Biochemist: The target is the Vibrio flagellar secretion chaperone FliS: MNSKFSKYRRNQLSELQGQSKFQLVARLYTEMIRRLERCEYLYSNKLSFTSNDFFKGKSESLGKVIQISQYLIETSDSSADEEISMLFIKMYSYIYQNAKLANNSLDADALRRAKAMAIKLPEVWETIPQDKRF

The starting nanobody, numbered sequentially, is: QVQLQESGGGLVQPGGSLRLSCTASESNLILIRMGWYRQISGKERELVARIYGLSGSTDYSDSVKGRFTITRDNTKNTVYLQMNSLKRGDTAVYYCNALLFYENEVYNIWGQGTQVTVSS

Structure prediction before any mutation:
């Protein structure tokens, strides 16, 4: 495994400032959903993992969801259309709160709630007129 | 209903210091950002300083950089603005503003304002 590719991907994210924010946001939604699905797989197959591998996998997956939702919360503050930005900040904050709860307490209901909201994000995002996208 | 409690304003001589505080009234919330805007008489309200609750990132207007410091008390829903080396041009009404998530809703809330007067 070449660690340069991992650093290159992080640097690529910082270099993607000129890309459409709409495309970046959509990719972040996909990544959150993938990580939540990974966490569900871990919960459903807990006996197939050592305790260490289970908790490491859970923390890595939910940690990424927390990181992404934190970024989305803090970068979605916009004066252009406050009603739309507050709607998405609400959805992201809900995911953040439930992902933290699931990570800290092994709360399977919190995991389910975080995933249910995350799945709605791409559909709601696609309904936003392009001139109001932030 | 979440409310903001402000304190710390007053009259001070040029070169002096004041510390403003702002507290959100409820617990079990996510404090997304909190800070101060000010309204200098005859001008529009402008950002002074703010802090993002999750990352801890801060923003300052150019006119206060190096003189004002915004901090958060992690054990309370309270943010402080330490204002040093105050100038007569800092005289204004200072309004606390918070964006927060509470009981599955997002609120953008303003305080009532506190007067800061820098005069000899």
């Amino acid at each position: 495994m070449n660690s340069k590719f991992s650093k290159y991907r992080r640097n690529q994210l910082s270099e993607l400032q000129g890309q459409s924010k709409f495309q970046l946001v959509a990719r972040l939604y996909t990544e959150m959903i993938r990580r939540l699905e990974r966490c569900e797989y871990l919960y459903s197959n807990k006996l197939s993992f050592t305790s260490n591998d289970f908790f490491k996998g859970k923390s890595e997956s939910l940690g990424k969801v927390i990181q992404i939702s934190q970024y989305l919360i803090e970068t979605s503050d916009s004066s252009a259309d406050e009603e739309i930005s507050m709607l998405f900040i609400k959805m992201y904050s809900y995911i953040y709160q439930n992902a933290k709860l699931a990570n800290n307490s092994l709360d399977a209901d919190a995991l389910r709630r975080a995933k249910a909201m995350a799945i709605k994000l791409p559909e709601v995002w696609e309904t936003i007129p392009q001139d109001k996208r932030f | 209903q979440v409310q903001l409690q402000e304190s710390g304003g007053g009259l001070v001589q040029p070169g002096g210091s004041l510390r403003l505080s702002c507290t959100a009234s409820e617990s079990n919330l996510i404090l997304i950002r909190m800070g101060w805007y000010r309204q200098i008489s005859g001008k529009e309200r402008e950002l002074v300083a703010r802090i993002y609750g999750l990352s801890g990132s801060t923003d300052y207007s150019d006119s206060v950089k190096g003189r004002f410091t915004i901090t958060r008390d992690n054990t309370k829903n309270t943010v402080y603005l330490q204002m040093n080396s105050l100038k007569r041009g800092d005289t204004a009404v200072y309004y606390c503003n918070a964006l927060l998530f509470y009981e599955n809703e997002v609120y953008n809330i303003w305080g009532q304002g506190t007067q800061v007067t820098v005069s000899s």

Structural biologist: All structures and binding changes here are computed, not measured.

Biochemist: Do valine in place of the nanobody's Ile30 and glycine in place of its Tyr52 improve or worsen binding?

Structural biologist: They greatly worsen predicted binding. In the parent, our best design so far, Ile30 rests against target Tyr96 and Tyr52 against target Glu74. The variant has no reliable pose. Both side chains shrink, so either could be responsible.

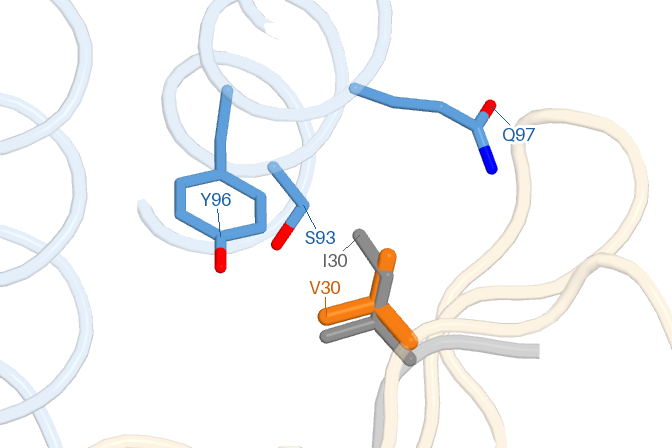
Valine in place of Ile30 near target Ser93, Tyr96 and Gln97, with the old side chain gray, the new orange and target residues blue. These views use one predicted model apiece and draw its polar contacts as dashes; only those that persist from model to model count as bonds in the text.

Biochemist: How would you classify binding with leucine in place of Ile30 and arginine in place of Glu103?

Structural biologist: Increased, in the prediction. Leu30, in CDR1, keeps target Tyr96 and reaches Gln97, which the binder's Phe101 now touches too. Position 103 makes no lasting contact either way. Leucine's shape may fit better, but arginine's charge could also matter. Both carry forward.

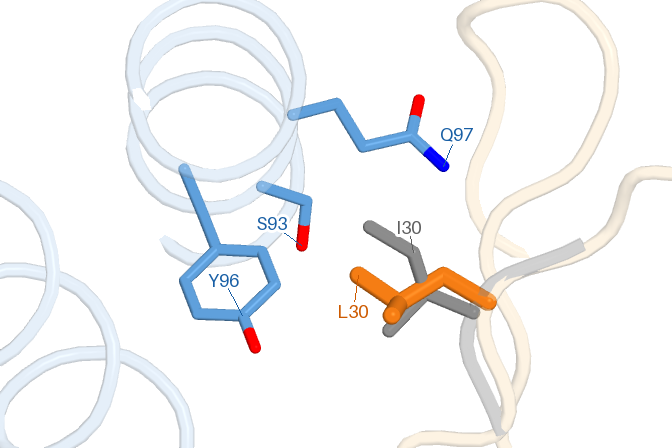
Leucine in place of Ile30, near target Tyr96 and Gln97.

Biochemist: Is this binder improved by histidine in place of Asn108?

Structural biologist: It appears so, computationally. This CDR3 position keeps its hydrogen bond to target Glu82 and adds contact with Met86. The ring probably offers packing surface without sacrificing the polar interaction. This becomes the parent.

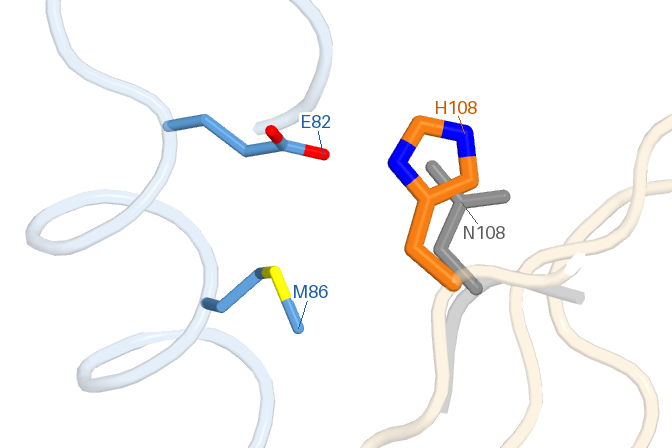
Histidine in place of Asn108, near target Glu82 and Met86.

Biochemist: Can a variant with proline in place of Phe101 out-bind the parent?

Structural biologist: No, it is predicted to fall far short. Phe101 lies across target Lys90, Ser93, Tyr94 and Gln97, and with proline no convincing complex emerges. Proline removes the broad aromatic face and may also distort CDR3.

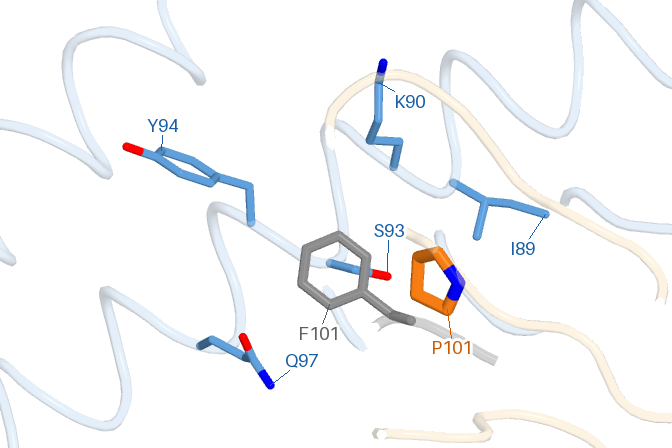
Proline in place of Phe101, overlaid on the parent's pose near target Lys90, Ser93, Tyr94 and Gln97.

Biochemist: With leucine in place of Tyr52 and alanine in place of Ser55, would binding remain the same?

Structural biologist: No, it is expected to decrease sharply. Leu52 still touches target Glu74 but loses the hydrogen bond tyrosine makes to Asp77 in this parent. Ala55 keeps serine's backbone bond to Glu74 but loses the side-chain one. Stripping both hydroxyls from CDR2 probably suits this acidic patch poorly.

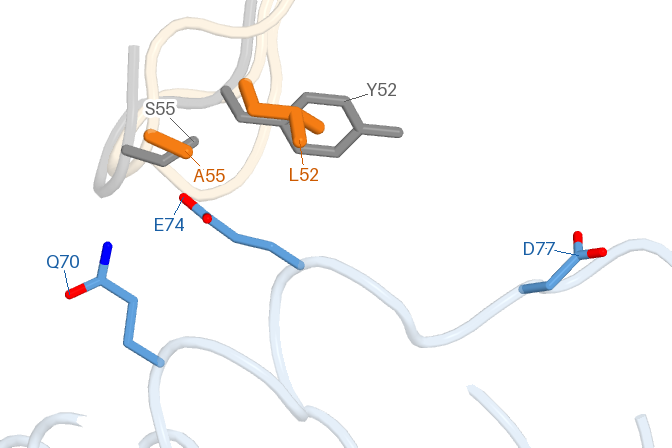
Leucine in place of Tyr52 and alanine in place of Ser55, near target Glu74 and Asp77.

Biochemist: Suppose we put arginine in place of Ser55 and leucine in place of Tyr107. An upgrade?

Structural biologist: No, a large predicted downgrade. Arg55 keeps the backbone bond to target Glu74, but its side chain merely leans on that residue, forming no salt bridge. The binder's Leu54 loses its backbone bond to Glu74, and His108 leaves target Met86. Neither residue at 107 makes steady contact. Arginine may crowd CDR2, though the substitutions cannot be separated.

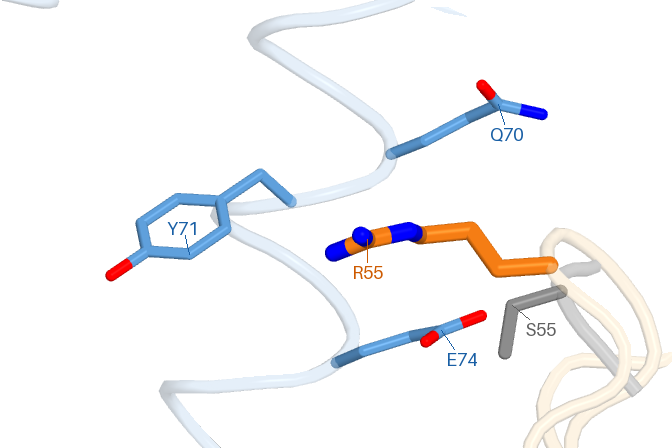
Arginine in place of Ser55, near target Gln70, Tyr71 and Glu74.

Biochemist: Does glycine in place of Tyr107 improve or worsen binding?

Structural biologist: It worsens modelled binding greatly. Tyrosine has no consistent target contact, whereas glycine grazes target Met86 and the binder's Leu99 gains contact there. That does not explain the loss; perhaps tyrosine supports CDR3's shape and glycine loosens it.

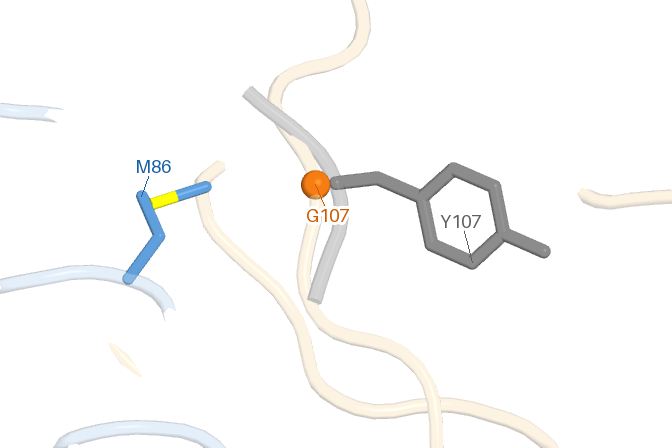
Glycine in place of Tyr107, near target Met86.

Biochemist: How would you classify binding with glycine in place of Ile32?

Structural biologist: Steeply decreased, by prediction. Ile32, in CDR1, sits against target Ile73, and without its side chain the binder finds no dependable pose. That hydrophobic pairing probably anchors the loop.

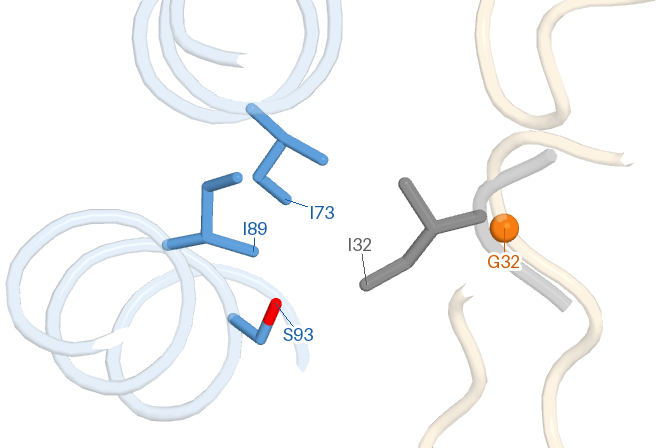
Glycine in place of Ile32, overlaid on the parent's pose near target Ile73, Ile89 and Ser93.

Biochemist: Is the binder improved by histidine in place of Leu54?

Structural biologist: It appears not; predicted binding worsens greatly. Leu54 nestles among target Gln70, Ile73 and Tyr96 while its backbone bonds to Glu74. Histidine yields no trustworthy pose, suggesting that a flat, polar ring fits this largely hydrophobic spot badly.

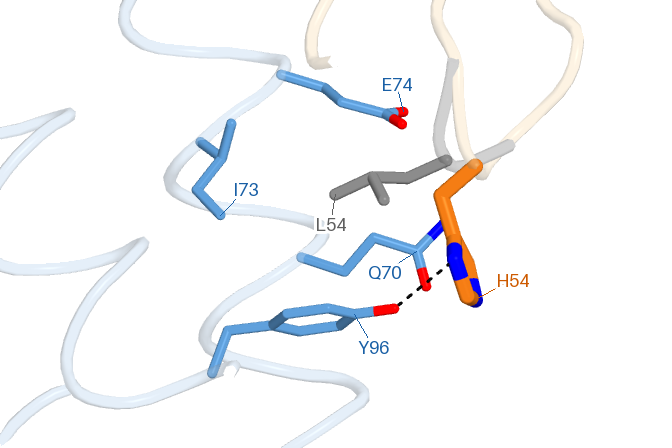
Histidine in place of Leu54, near target Gln70, Ile73, Glu74 and Tyr96.

Biochemist: Can a variant with asparagine in place of Ser55 out-bind the parent?

Structural biologist: No, it falls far short in the model. Asparagine preserves serine's hydrogen bonds to target Glu74 and adds packing, while the binder's Leu30 regains a lapsed contact with target Gln97. But Tyr52 loses its packing on Glu74, and Leu54 its backbone bond. Even modest extra bulk seems to displace these CDR2 neighbors.

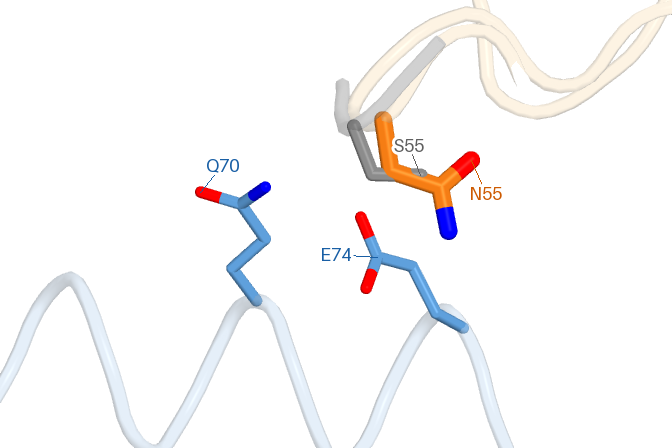
Asparagine in place of Ser55, near target Gln70 and Glu74.

Biochemist: With phenylalanine in place of Ser55 and glutamate in place of Tyr107, would binding stay the same?

Structural biologist: No, a large decrease is predicted, with no credible pose. Phenylalanine cannot replace serine's side-chain bond to target Glu74, and glutamate removes the ring that may support CDR3. Either could account for it.

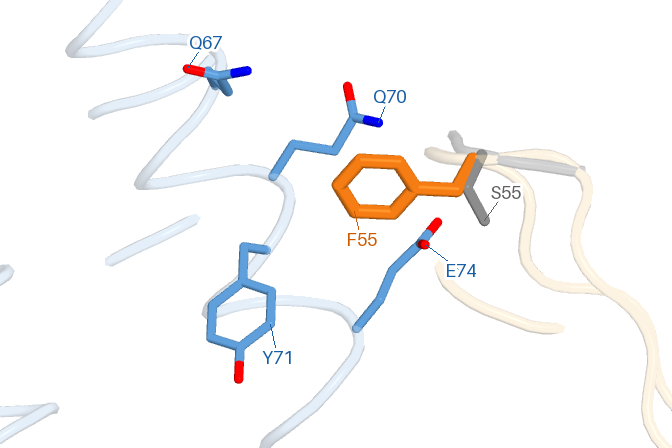
Phenylalanine in place of Ser55, overlaid on the parent's pose near target Gln70, Tyr71 and Glu74.

Biochemist: Suppose we put leucine in place of Phe101. Is that an upgrade?

Structural biologist: No, a predicted downgrade. Leucine retains target Ser93 but gives up Lys90, Tyr94 and Gln97, and the binder's Asn104 also loses Tyr94. Hydrophobicity alone seems insufficient without a ring to span this stretch of helix.

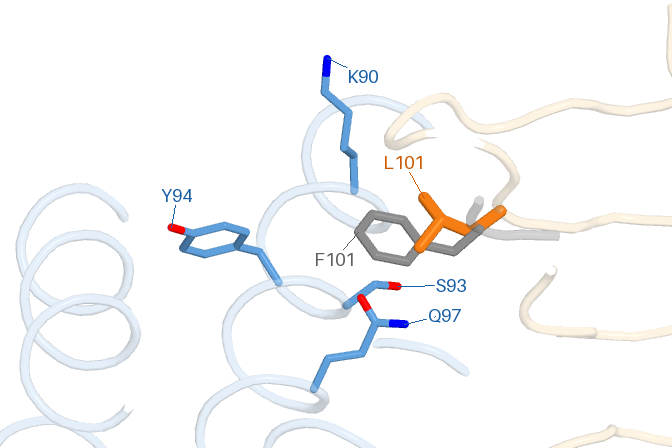
Leucine in place of Phe101, near target Lys90, Ser93, Tyr94 and Gln97.

Biochemist: Does tryptophan in place of Asn104 improve or worsen binding?

Structural biologist: It worsens computed binding. Both side chains rest on target Tyr94, so the larger ring gains no new partner. The contacts leave the decline unexplained.

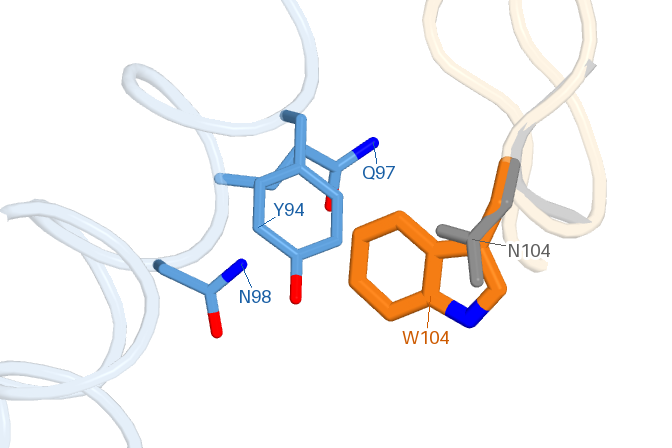
Tryptophan in place of Asn104, near target Tyr94, Gln97 and Asn98.

Biochemist: How would you classify binding with arginine in place of Tyr52 and tyrosine in place of Phe101?

Structural biologist: Increased, the model predicts. Arg52 still lies against target Glu74, adds a hydrogen bond to its backbone, and replaces tyrosine's hydrogen bond to Asp77 with a salt bridge. The binder's Arg33 gains a bond to Asp77's backbone, while Tyr101 keeps phenylalanine's contacts. Positive charge beside the acidic patch is a plausible explanation, but neither substitution appears alone. Both carry forward.

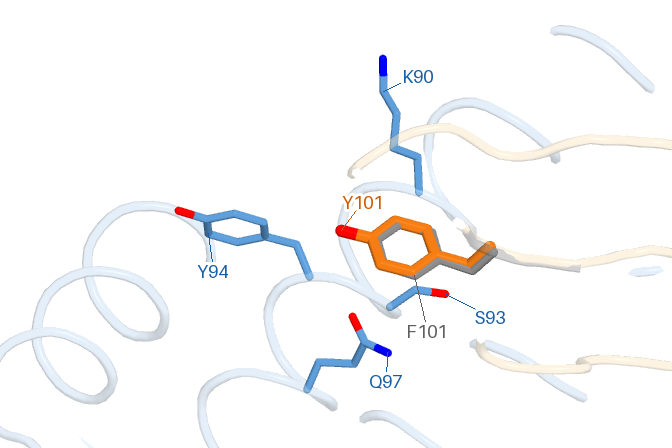
Tyrosine in place of Phe101, near target Lys90, Ser93, Tyr94 and Gln97.

Biochemist: Is the binder improved by asparagine in place of Arg52 and phenylalanine in place of Ser55?

Structural biologist: It appears not; predicted binding drops sharply, and the pose becomes uncertain. Asparagine cannot form the salt bridge to target Asp77, and phenylalanine puts bulk where serine bonds to Glu74. Both may contribute.

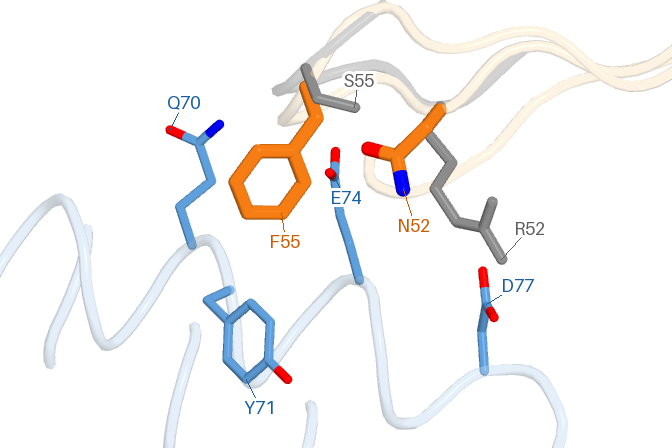
Asparagine in place of Arg52 and phenylalanine in place of Ser55, overlaid on the parent's pose near target Glu74 and Asp77.

Biochemist: Can a variant with lysine in place of Arg33 and serine in place of Tyr101 out-bind the parent?

Structural biologist: No, it is predicted to fall short. Lys33 trades arginine's packing and hydrogen bond at target Asp77 for a salt bridge. Ser101 only brushes Ser93 and Gln97, losing Lys90 and Tyr94. The missing ring is a likely cause, as with leucine there, though lysine may contribute.

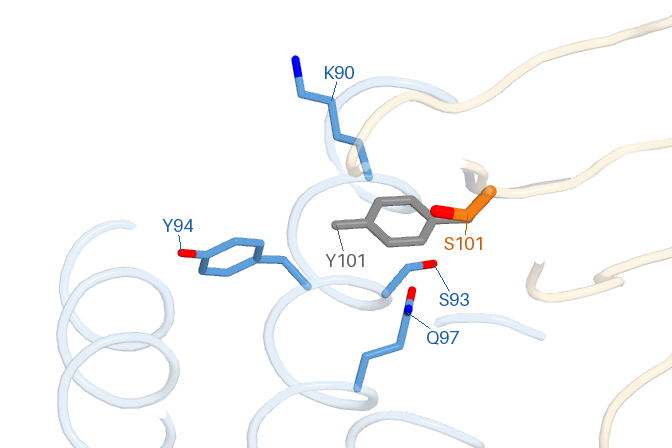
Serine in place of Tyr101, near target Lys90, Ser93, Tyr94 and Gln97.

Biochemist: Which design is best overall?

Structural biologist: The one carrying Leu30, Arg52, Tyr101, Arg103 and His108, with a confidently modelled interface and far better predicted binding than the start: QVQLQESGGGLVQPGGSLRLSCTASESNLLLIRMGWYRQISGKERELVARIRGLSGSTDYSDSVKGRFTITRDNTKNTVYLQMNSLKRGDTAVYYCNALLYYRNEVYHIWGQGTQVTVSS

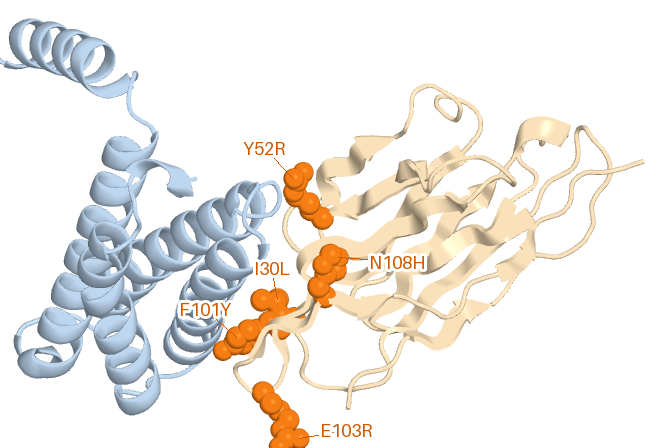
The final complex, with the target pale blue, the binder pale orange and side chains differing from the start as orange spheres.

Biochemist: What does this target want from a binder?

Structural biologist: The predictions favor aliphatic side chains at binder positions 30, 32 and 54, covering target Ile73 and Tyr96. The target's acidic Glu74 and Asp77 suit arginines at 33 and 52, with a small, hydrogen-bonding serine at 55.

In CDR3, they favor an aromatic ring at 101 across the target helix from Lys90 to Gln97, and histidine at 108 for target Glu82. The binder's Glu105 pairs with target Lys90, and Val106 covers Met86 and Ile89, though neither is varied here.

They argue against extra bulk at 55, histidine at 54, tryptophan at 104, losing the ring at 101, and glycine at 32 or 107, even though Tyr107 makes no steady contact with the target.